# Reading substitutions in a minibinder against an ArsR family regulator

Target, an ArsR family transcriptional regulator from Actinomycetota (possibly a single domain): MMDRDPLSPETEALWRKLWELWQDNDEDDVILDSSRIEEIEDEIPELEGKVRTALAYLQRARYIQYRTGVGEEGLEPIVYDVYEPR

Starting binder, 92 residues: MSKLERVILAAQNLLQEIGKPLSARKQLANLKRYTQIVYEIALAMLGKEFENDSDEAKPEAQSALEEALSKAFRKRKAELQAKVAKAEGLPQ

Backbone model:
């Protein structure tokens, strides 16, 4: 079992939100287009302008895995694995 | 010019030029694929440029690259859409 760095409150909130989205999508890929990122920023205001950086950190810290695709408005993260929050 | 700025500039320039001399319509049809290719090249460059940097710097640099390339994609898309509309005589 791999140790994980502790998360700031706002980054933990993002991790838990991604878990909810991934479960709601029956563990299919979660596409974080501009609309979804805006929704996350509305829900977690501390992450305004920082969602992409927080995603990269969550992946580096092994809480999620994502790849980057290209949608209609540009690059969009695609989260395909989320470690279960406790 | 910082190393991050060098990577971003290279990605922007490559996106501007990839697909020439194909028609605007063909460039537009391929633009997502071109953008993915440019991103993968730029990400590899970023990895090399930041290989000795702190773990905190890499996520921030990657985020900045993604934002800059998204802006470049939207700009190029709009340019190509306008060229297609002009070439085909479509009303706006």
């Amino acid at each position: 079992m791999m140790d994980r760095d502790p998360l700031s409150p706002e980054t933990e909130a993002l991790w838990r939100k991604l878990w909810e989205l991934w479960q709601d999508n029956d563990e299919d890929d979660v596409i974080l287009d501009s609309s979804r990122i805006e929704e996350i920023e509305d829900e977690i205001p501390e992450l305004e302008g920082k969602v992409r950086t927080a995603l990269a950190y969550l992946q580096r810290a092994r809480y999620i895995q994502y790849r980057t695709g290209v949608g209609e408005e540009g690059l969009e993260p695609i989260v395909y694995d989320v470690y279960e929050p406790r | 010019m910082s190393k991050l700025e060098r990577v971003i500039l290279a990605a922007q320039n490559l996106l501007q030029e990839i697909g020439k001399p194909l028609s605007a319509r063909k460039q537009l049809a391929n633009l997502k694929r071109y953008t993915q290719i440019v991103y993968e090249i730029a990400l590899a460059m970023l990895g090399k440029e930041f290989e000795n940097d702190s773990d905190e710097a890499k996520p921030e640099a990657q985020s900045a690259l993604e934002e800059a390339l998204s802006k470049a994609f939207r700009k190029r898309k709009a340019e190509l859409q306008a060229k297609v509309a002009k070439a085909e005589g479509l009303p706006q």

The target site includes helical Arg52, Thr53, Ala56, Tyr57 and Arg60, strand residues Tyr66, Thr68, Val70 and Leu75, and the loop from Gly71 to Gly74. The binder meets it with helix 2 (contacts from positions 32 to 39) and helix 3 (55 to 77).

All structures and binding outcomes here are computed, not measured. Each variant is built on, and compared with, the baseline, the best design so far. Residues belong to the binder unless marked as the target's.

## p.Pro59Met+p.Glu67Ser

Problem: Does this variant strengthen the binder's hold on the target?

Solution: No, predicted binding stays roughly level, and the baseline stands. Met59 extends proline's contact with target Ala56 to Tyr57 and Arg60, while position 67 loses only glancing contacts. Gln62 and Ser63 lose hydrogen bonds to the target, perhaps cancelling the gain.

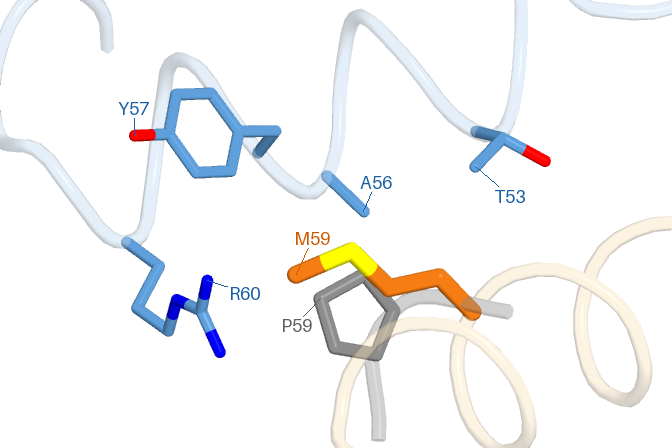
p.Pro59Met beside target Ala56, Tyr57 and Arg60, with the old side chain gray, the new orange and the target blue. Here and below, any dashes link polar atoms that lie close in one sampled model; some don't hold up in repeat predictions, and the text doesn't count them.

## p.Lys32Leu+p.Pro59Leu

Problem: Would dropping this variant mean missing a better binder?

Solution: No, predicted binding falls sharply. Leu59 reaches target Tyr57, but Ser63 loses its packing, and Leu32 gives up lysine's contact with target Val70 and salt bridge to Glu72. Removing charge opposite that acidic loop plausibly hurts.

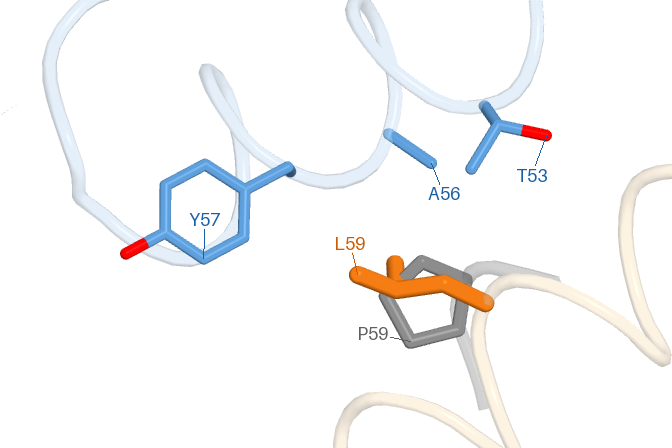
p.Pro59Leu beside target Thr53, Ala56 and Tyr57.

## p.Asp55Leu+p.Glu66Thr+p.Phe73Lys

Problem: Can we make these substitutions without losing binding?

Solution: No, binding is predicted to be far worse, with no reliable bound structure. The variant removes salt bridges to target Arg60 and Arg52, along with the ring lying against target Val70, Glu73 and Gly74. Any of these losses could matter.

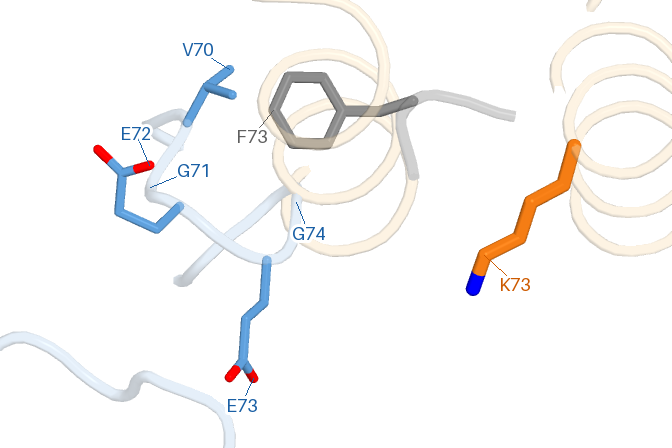
p.Phe73Lys laid onto the baseline's pose, beside target Val70 through Gly74.

## p.Lys32Ile+p.Tyr39Asn+p.Ser70Gln

Problem: Is this a better binder than the baseline?

Solution: No, it is predicted to be much poorer, and its placement is uncertain. Isoleucine cannot form Lys32's salt bridge, asparagine probably covers target Thr68 and Leu75 less well than Tyr39, and glutamine enlarges a serine bonded to target Leu75's backbone.

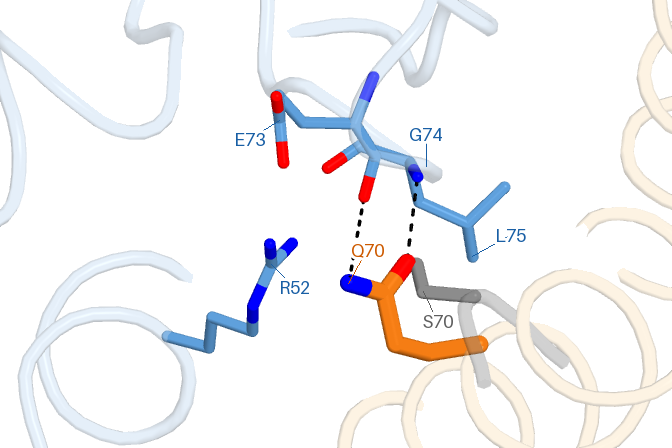
p.Ser70Gln near target Glu73, Gly74 and Leu75.

## p.Ser70Gln+p.Lys77Arg

Problem: Does this pair tighten the binder's grip?

Solution: No, modelled binding gets much weaker. Gln70 adds a hydrogen bond to target Glu73's backbone, but Arg74 stops packing against that residue. Arg77 keeps the backbone bond to target Glu72 yet loses the salt bridge, so conserving charge need not conserve an interaction.

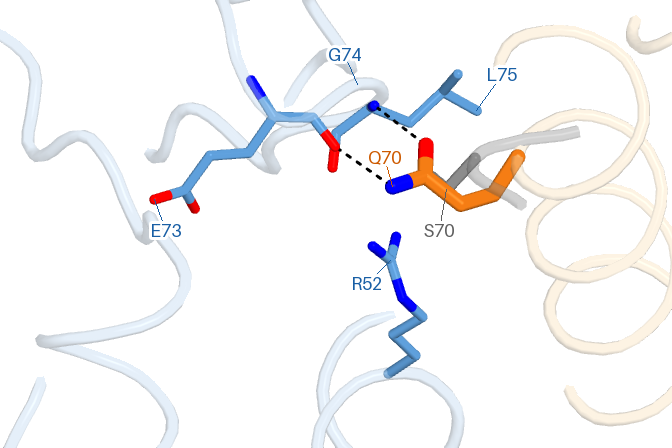
p.Ser70Gln beside target Arg52, Glu73, Gly74 and Leu75.

## p.Glu60Tyr+p.Ser70Gln+p.Phe73Thr

Problem: Would we overlook a better binder by skipping this variant?

Solution: No, predicted binding declines steeply, and no dependable complex emerges. Glu60 only grazes target Thr53 in the baseline, so the likelier causes are the enlarged position 70 and the missing ring at 73.

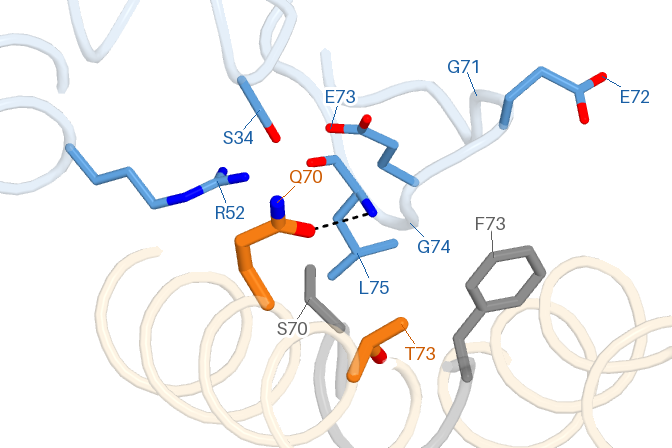
p.Ser70Gln+p.Phe73Thr near target Gly71 through Leu75.

## p.Arg74His+p.Lys77Thr

Problem: Can we adopt this pair and keep our binding?

Solution: No, expect a large drop. His74 preserves arginine's contacts with target Glu73, but short, neutral Thr77 loses hold of target Glu72. Lys32 and Phe73 also lose packing, suggesting a looser grip on the loop.

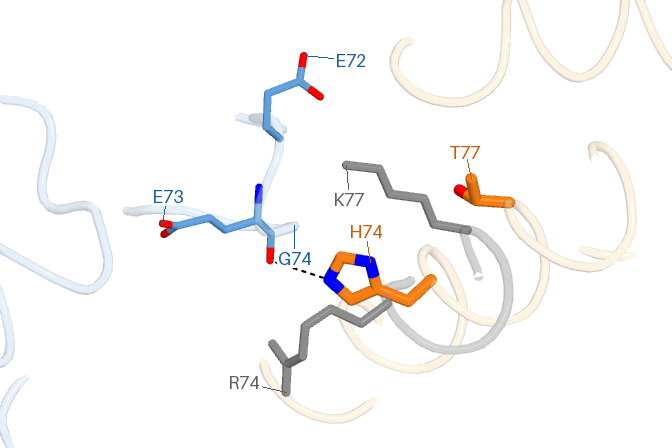
p.Arg74His+p.Lys77Thr beside target Glu72, Glu73 and Gly74.

## p.Pro59Phe+p.Phe73Tyr+p.Arg74Met

Problem: Does this variant outdo the baseline?

Solution: Yes, it is the better binder in prediction and becomes the baseline. Phe59 spreads across target Ala56, Tyr57 and Arg60. Tyr73 keeps the ring's packing and adds a hydrogen bond to target Gly71's backbone, while Ser70 gains contact with target Gly74. Met74 still touches target Glu73 but loses the backbone bond, and Asp55 and Ser63 shed some contacts. The new ring and hydroxyl may outweigh those losses, though neither is tested alone.

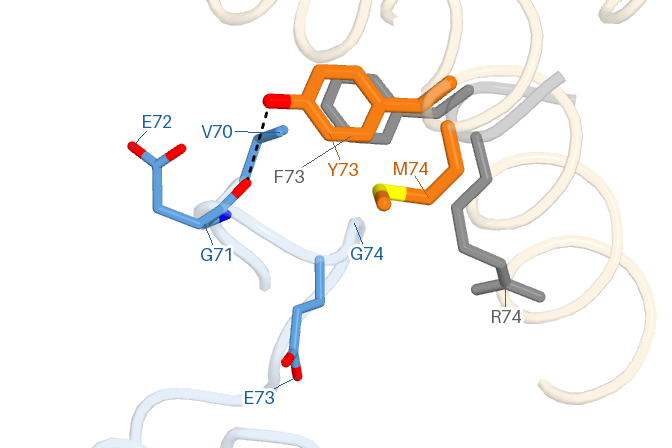
p.Phe73Tyr+p.Arg74Met beside target Val70 through Gly74.

## p.Gln36Leu+p.Phe59Tyr+p.Met74Leu

Problem: Do these substitutions strengthen binding?

Solution: No, predicted binding weakens. Leu36 loses glutamine's hydrogen bond to target Thr68's backbone and only brushes Val70, and Ser70 loses contact with target Gly74. Tyr59 and Leu74 keep their predecessors' contacts, but that does not clear them of blame.

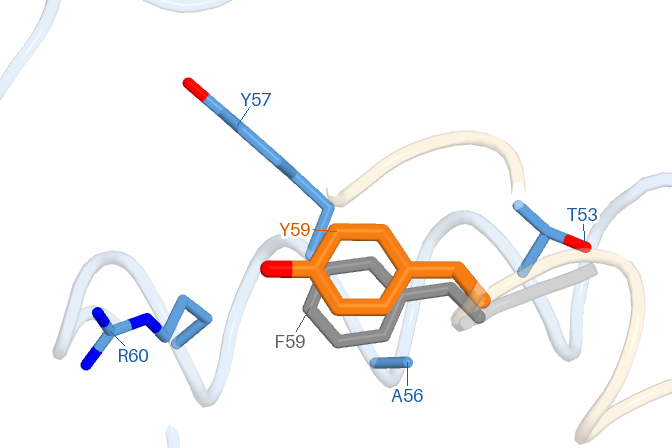
p.Phe59Tyr beside target Ala56, Tyr57 and Arg60.

## p.Asp55Glu+p.Glu66Lys

Problem: Would setting this pair aside cost us a better binder?

Solution: No, computed binding declines. Lys66 touches target Leu75 but replaces the salt bridge to Arg52 with a like charge, which probably repels. Glu55 fails to hold target Arg60, and Phe59 and Ser70 lose packing.

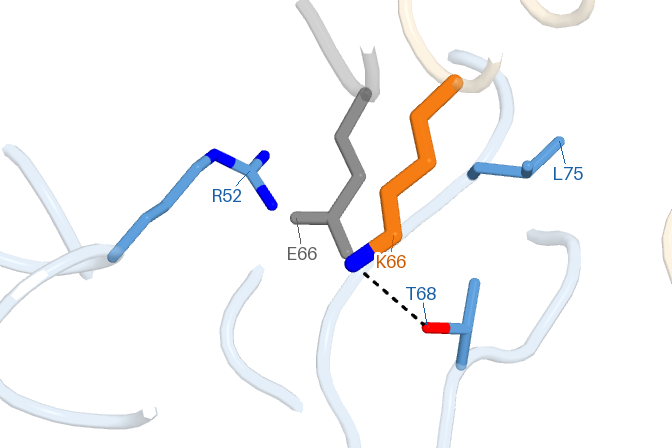
p.Glu66Lys beside target Arg52, Thr68 and Leu75.

## p.Ser70Asn+p.Met74Asn

Problem: Can we introduce both asparagines at no cost to binding?

Solution: No, predicted binding drops heavily. Both bond to the target's backbone, at Leu75 and Glu73 respectively, but packing against target Gly74 and Glu73 disappears. Glu66 and Tyr73 gain contacts, so the interface does not readily explain a fall this large.

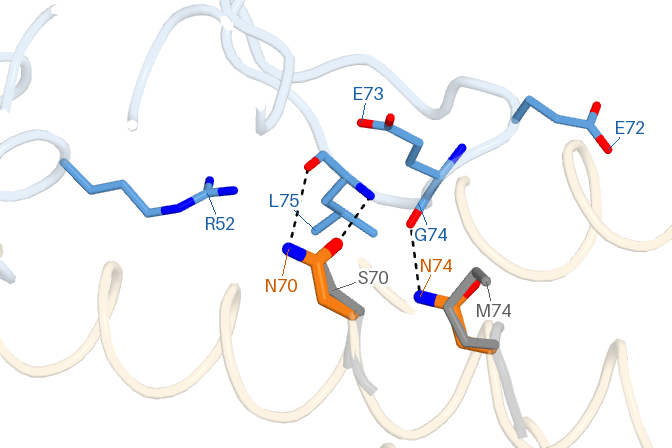
p.Ser70Asn+p.Met74Asn beside target Glu72 through Leu75.

## p.Arg25Lys+p.Lys26Glu

Problem: Is this version better than the baseline?

Solution: No, they are predicted to be on par, and the baseline stays. Neither helix 2 position steadily contacts the target before or after, which probably explains why even a charge reversal is tolerated.

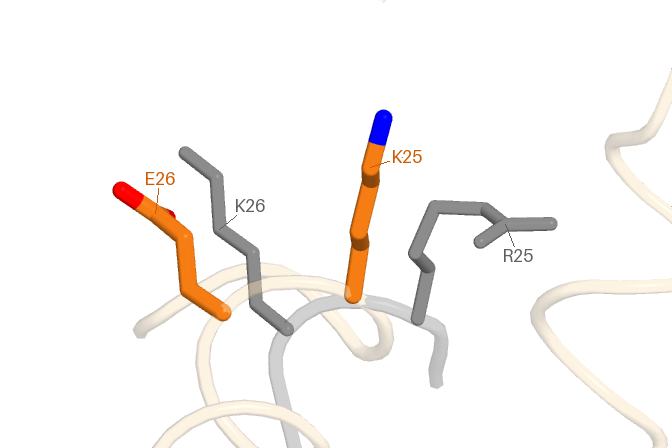
p.Arg25Lys+p.Lys26Glu, with no target residue close enough to draw.

## p.Ser63Gly+p.Ser70Thr

Problem: Does this pair improve the hold on the target?

Solution: No, modelled binding gets weaker, although the contacts look unchanged. Gly63 still skims target Arg52 and Thr53, and Thr70 keeps serine's contacts with target Gly74 and Leu75. Both new residues generally suit helices less well, a possible cause.

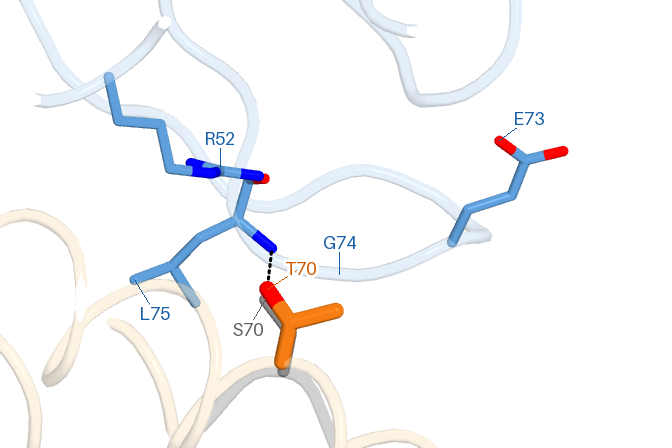
p.Ser70Thr beside target Glu73, Gly74 and Leu75.

## p.Asp55Glu+p.Glu66Met

Problem: Would leaving this variant out mean missing an improvement?

Solution: No, it is predicted to bind about the same, so the baseline remains. Glu55 keeps the salt bridge to target Arg60, and Met66 trades its own for packing against target Arg52, Leu75 and Pro77. The earlier Lys66 variant also carries Glu55, so methionine appears to suit this spot better than lysine.

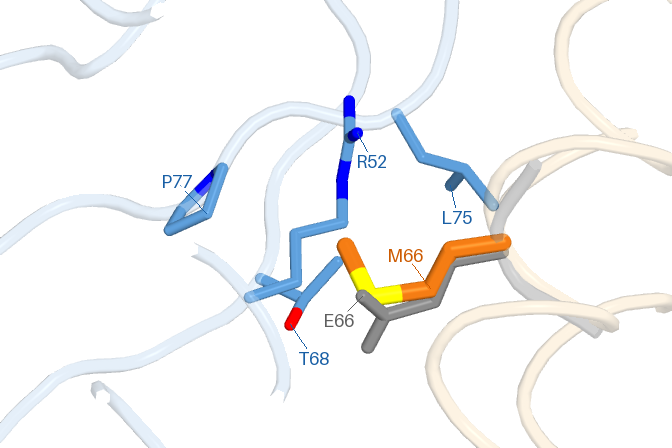
p.Glu66Met beside target Arg52, Leu75 and Pro77.

## p.Lys32Trp+p.Asp55Ile+p.Phe59Tyr

Problem: Can we take these substitutions without sacrificing binding?

Solution: No, a large loss is predicted. Trp32 scarcely reaches target Val70, Ile55 rests against target Arg60, and Tyr59 packs as before. The salt bridges to target Glu72 and Arg60 are gone, and hydrophobic side chains apparently fail to compensate.

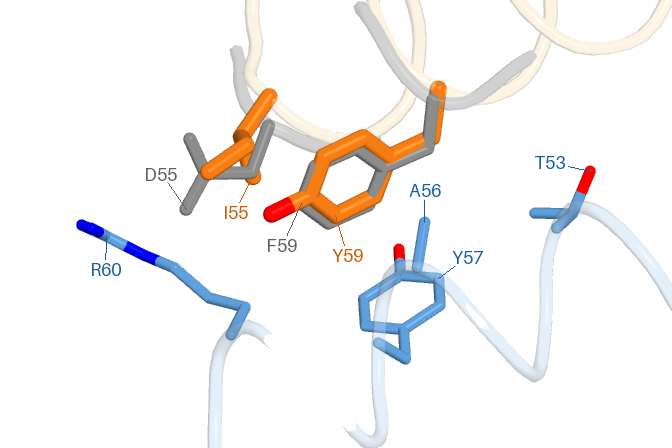
p.Asp55Ile+p.Phe59Tyr beside target Ala56, Tyr57 and Arg60.

## p.Gln36Leu+p.Glu56Tyr

Problem: Is this variant the better binder?

Solution: Yes, it is predicted to bind better and becomes the baseline. Tyr56 packs against target Thr53, where glutamate has no lasting contact, and Glu66 gains packing on target Arg52. Leu36 forfeits the bond to target Thr68 but sits against Val70. Because Leu36 also appears in a weaker variant, Tyr56 is a tempting explanation, though an unproven one.

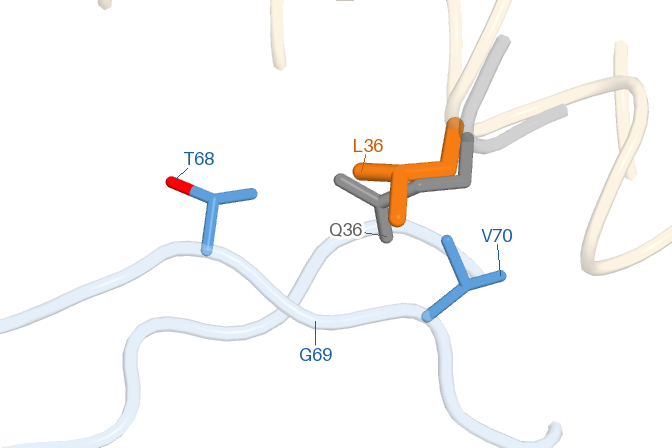
p.Gln36Leu beside target Thr68, Gly69 and Val70.

## p.Ser63Ile+p.Leu69Arg

Problem: Does this variant hold the target more firmly?

Solution: No, predicted binding is far weaker, with no trustworthy placement. Arginine puts a charge where Leu69 meets hydrophobic target Leu75, and branched Ile63 may crowd target Arg52 and Thr53.

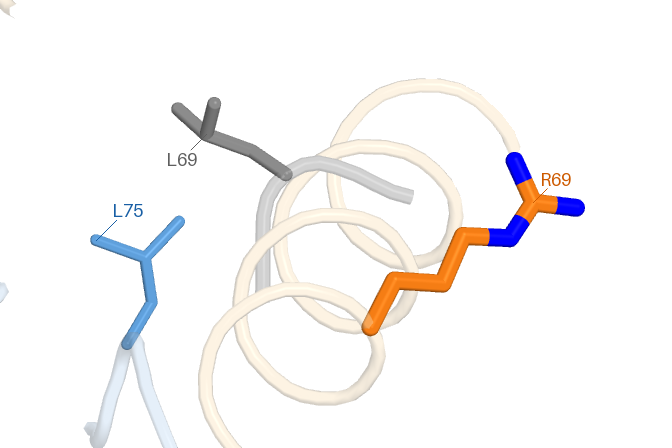
p.Leu69Arg laid onto the baseline's pose, beside target Leu75.

## p.Leu36Ile+p.Tyr73Ser

Problem: Would passing over this pair mean missing a better binder?

Solution: No, predicted binding falls a long way, and the bound arrangement is uncertain. Isoleucine reshapes the side chain facing target Val70. Serine is probably too short to cover the target loop or bond to its Gly71 as Tyr73 does.

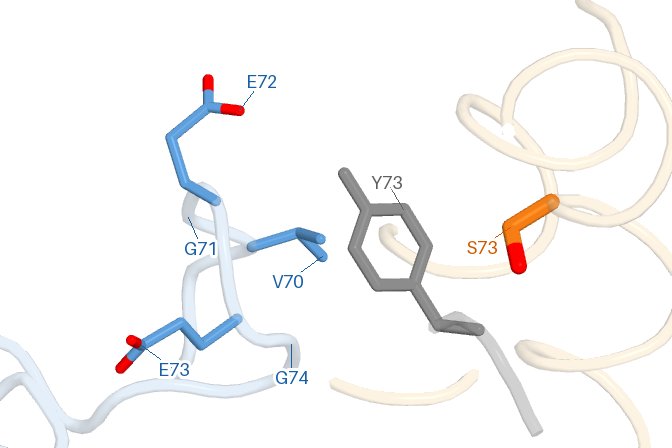
p.Tyr73Ser laid onto the baseline's pose, beside target Val70 through Gly74.

## What the target wants

The best design carries p.Gln36Leu+p.Glu56Tyr+p.Pro59Phe+p.Phe73Tyr+p.Arg74Met. It is predicted to bind far better than the start, with a confidently modelled interface.

Final binder: MSKLERVILAAQNLLQEIGKPLSARKQLANLKRYTLIVYEIALAMLGKEFENDSDYAKFEAQSALEEALSKAYMKRKAELQAKVAKAEGLPQ

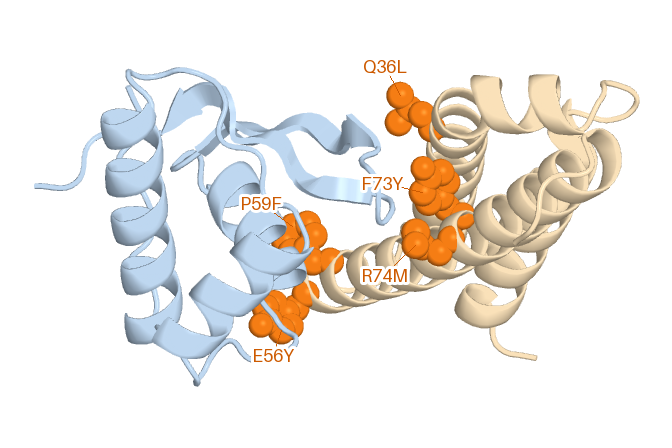
The final complex, with the target pale blue, the binder pale orange and side chains that differ from the start as orange spheres.

Since substitutions come in groups, preferences at single positions are inferences. Around the target's loop, the predictions favor lysines at 32 and 77 for Glu72, an aromatic ring at 73 (tyrosine in the best design) and a small serine at 70, with Met74 against target Glu73. Thr35, Leu36, Tyr39 and Leu69 cover the target's strands at Thr68, Val70 and Leu75.

On the target's helical surface, they favor Tyr56 and Phe59 for packing and an acid at 55 for target Arg60. Position 66, facing target Arg52, takes glutamate or, alongside Glu55, methionine.

The predictions argue against replacing either loop-facing lysine, removing the ring at 73, enlarging Ser70, or placing a positive charge at 66 or 69.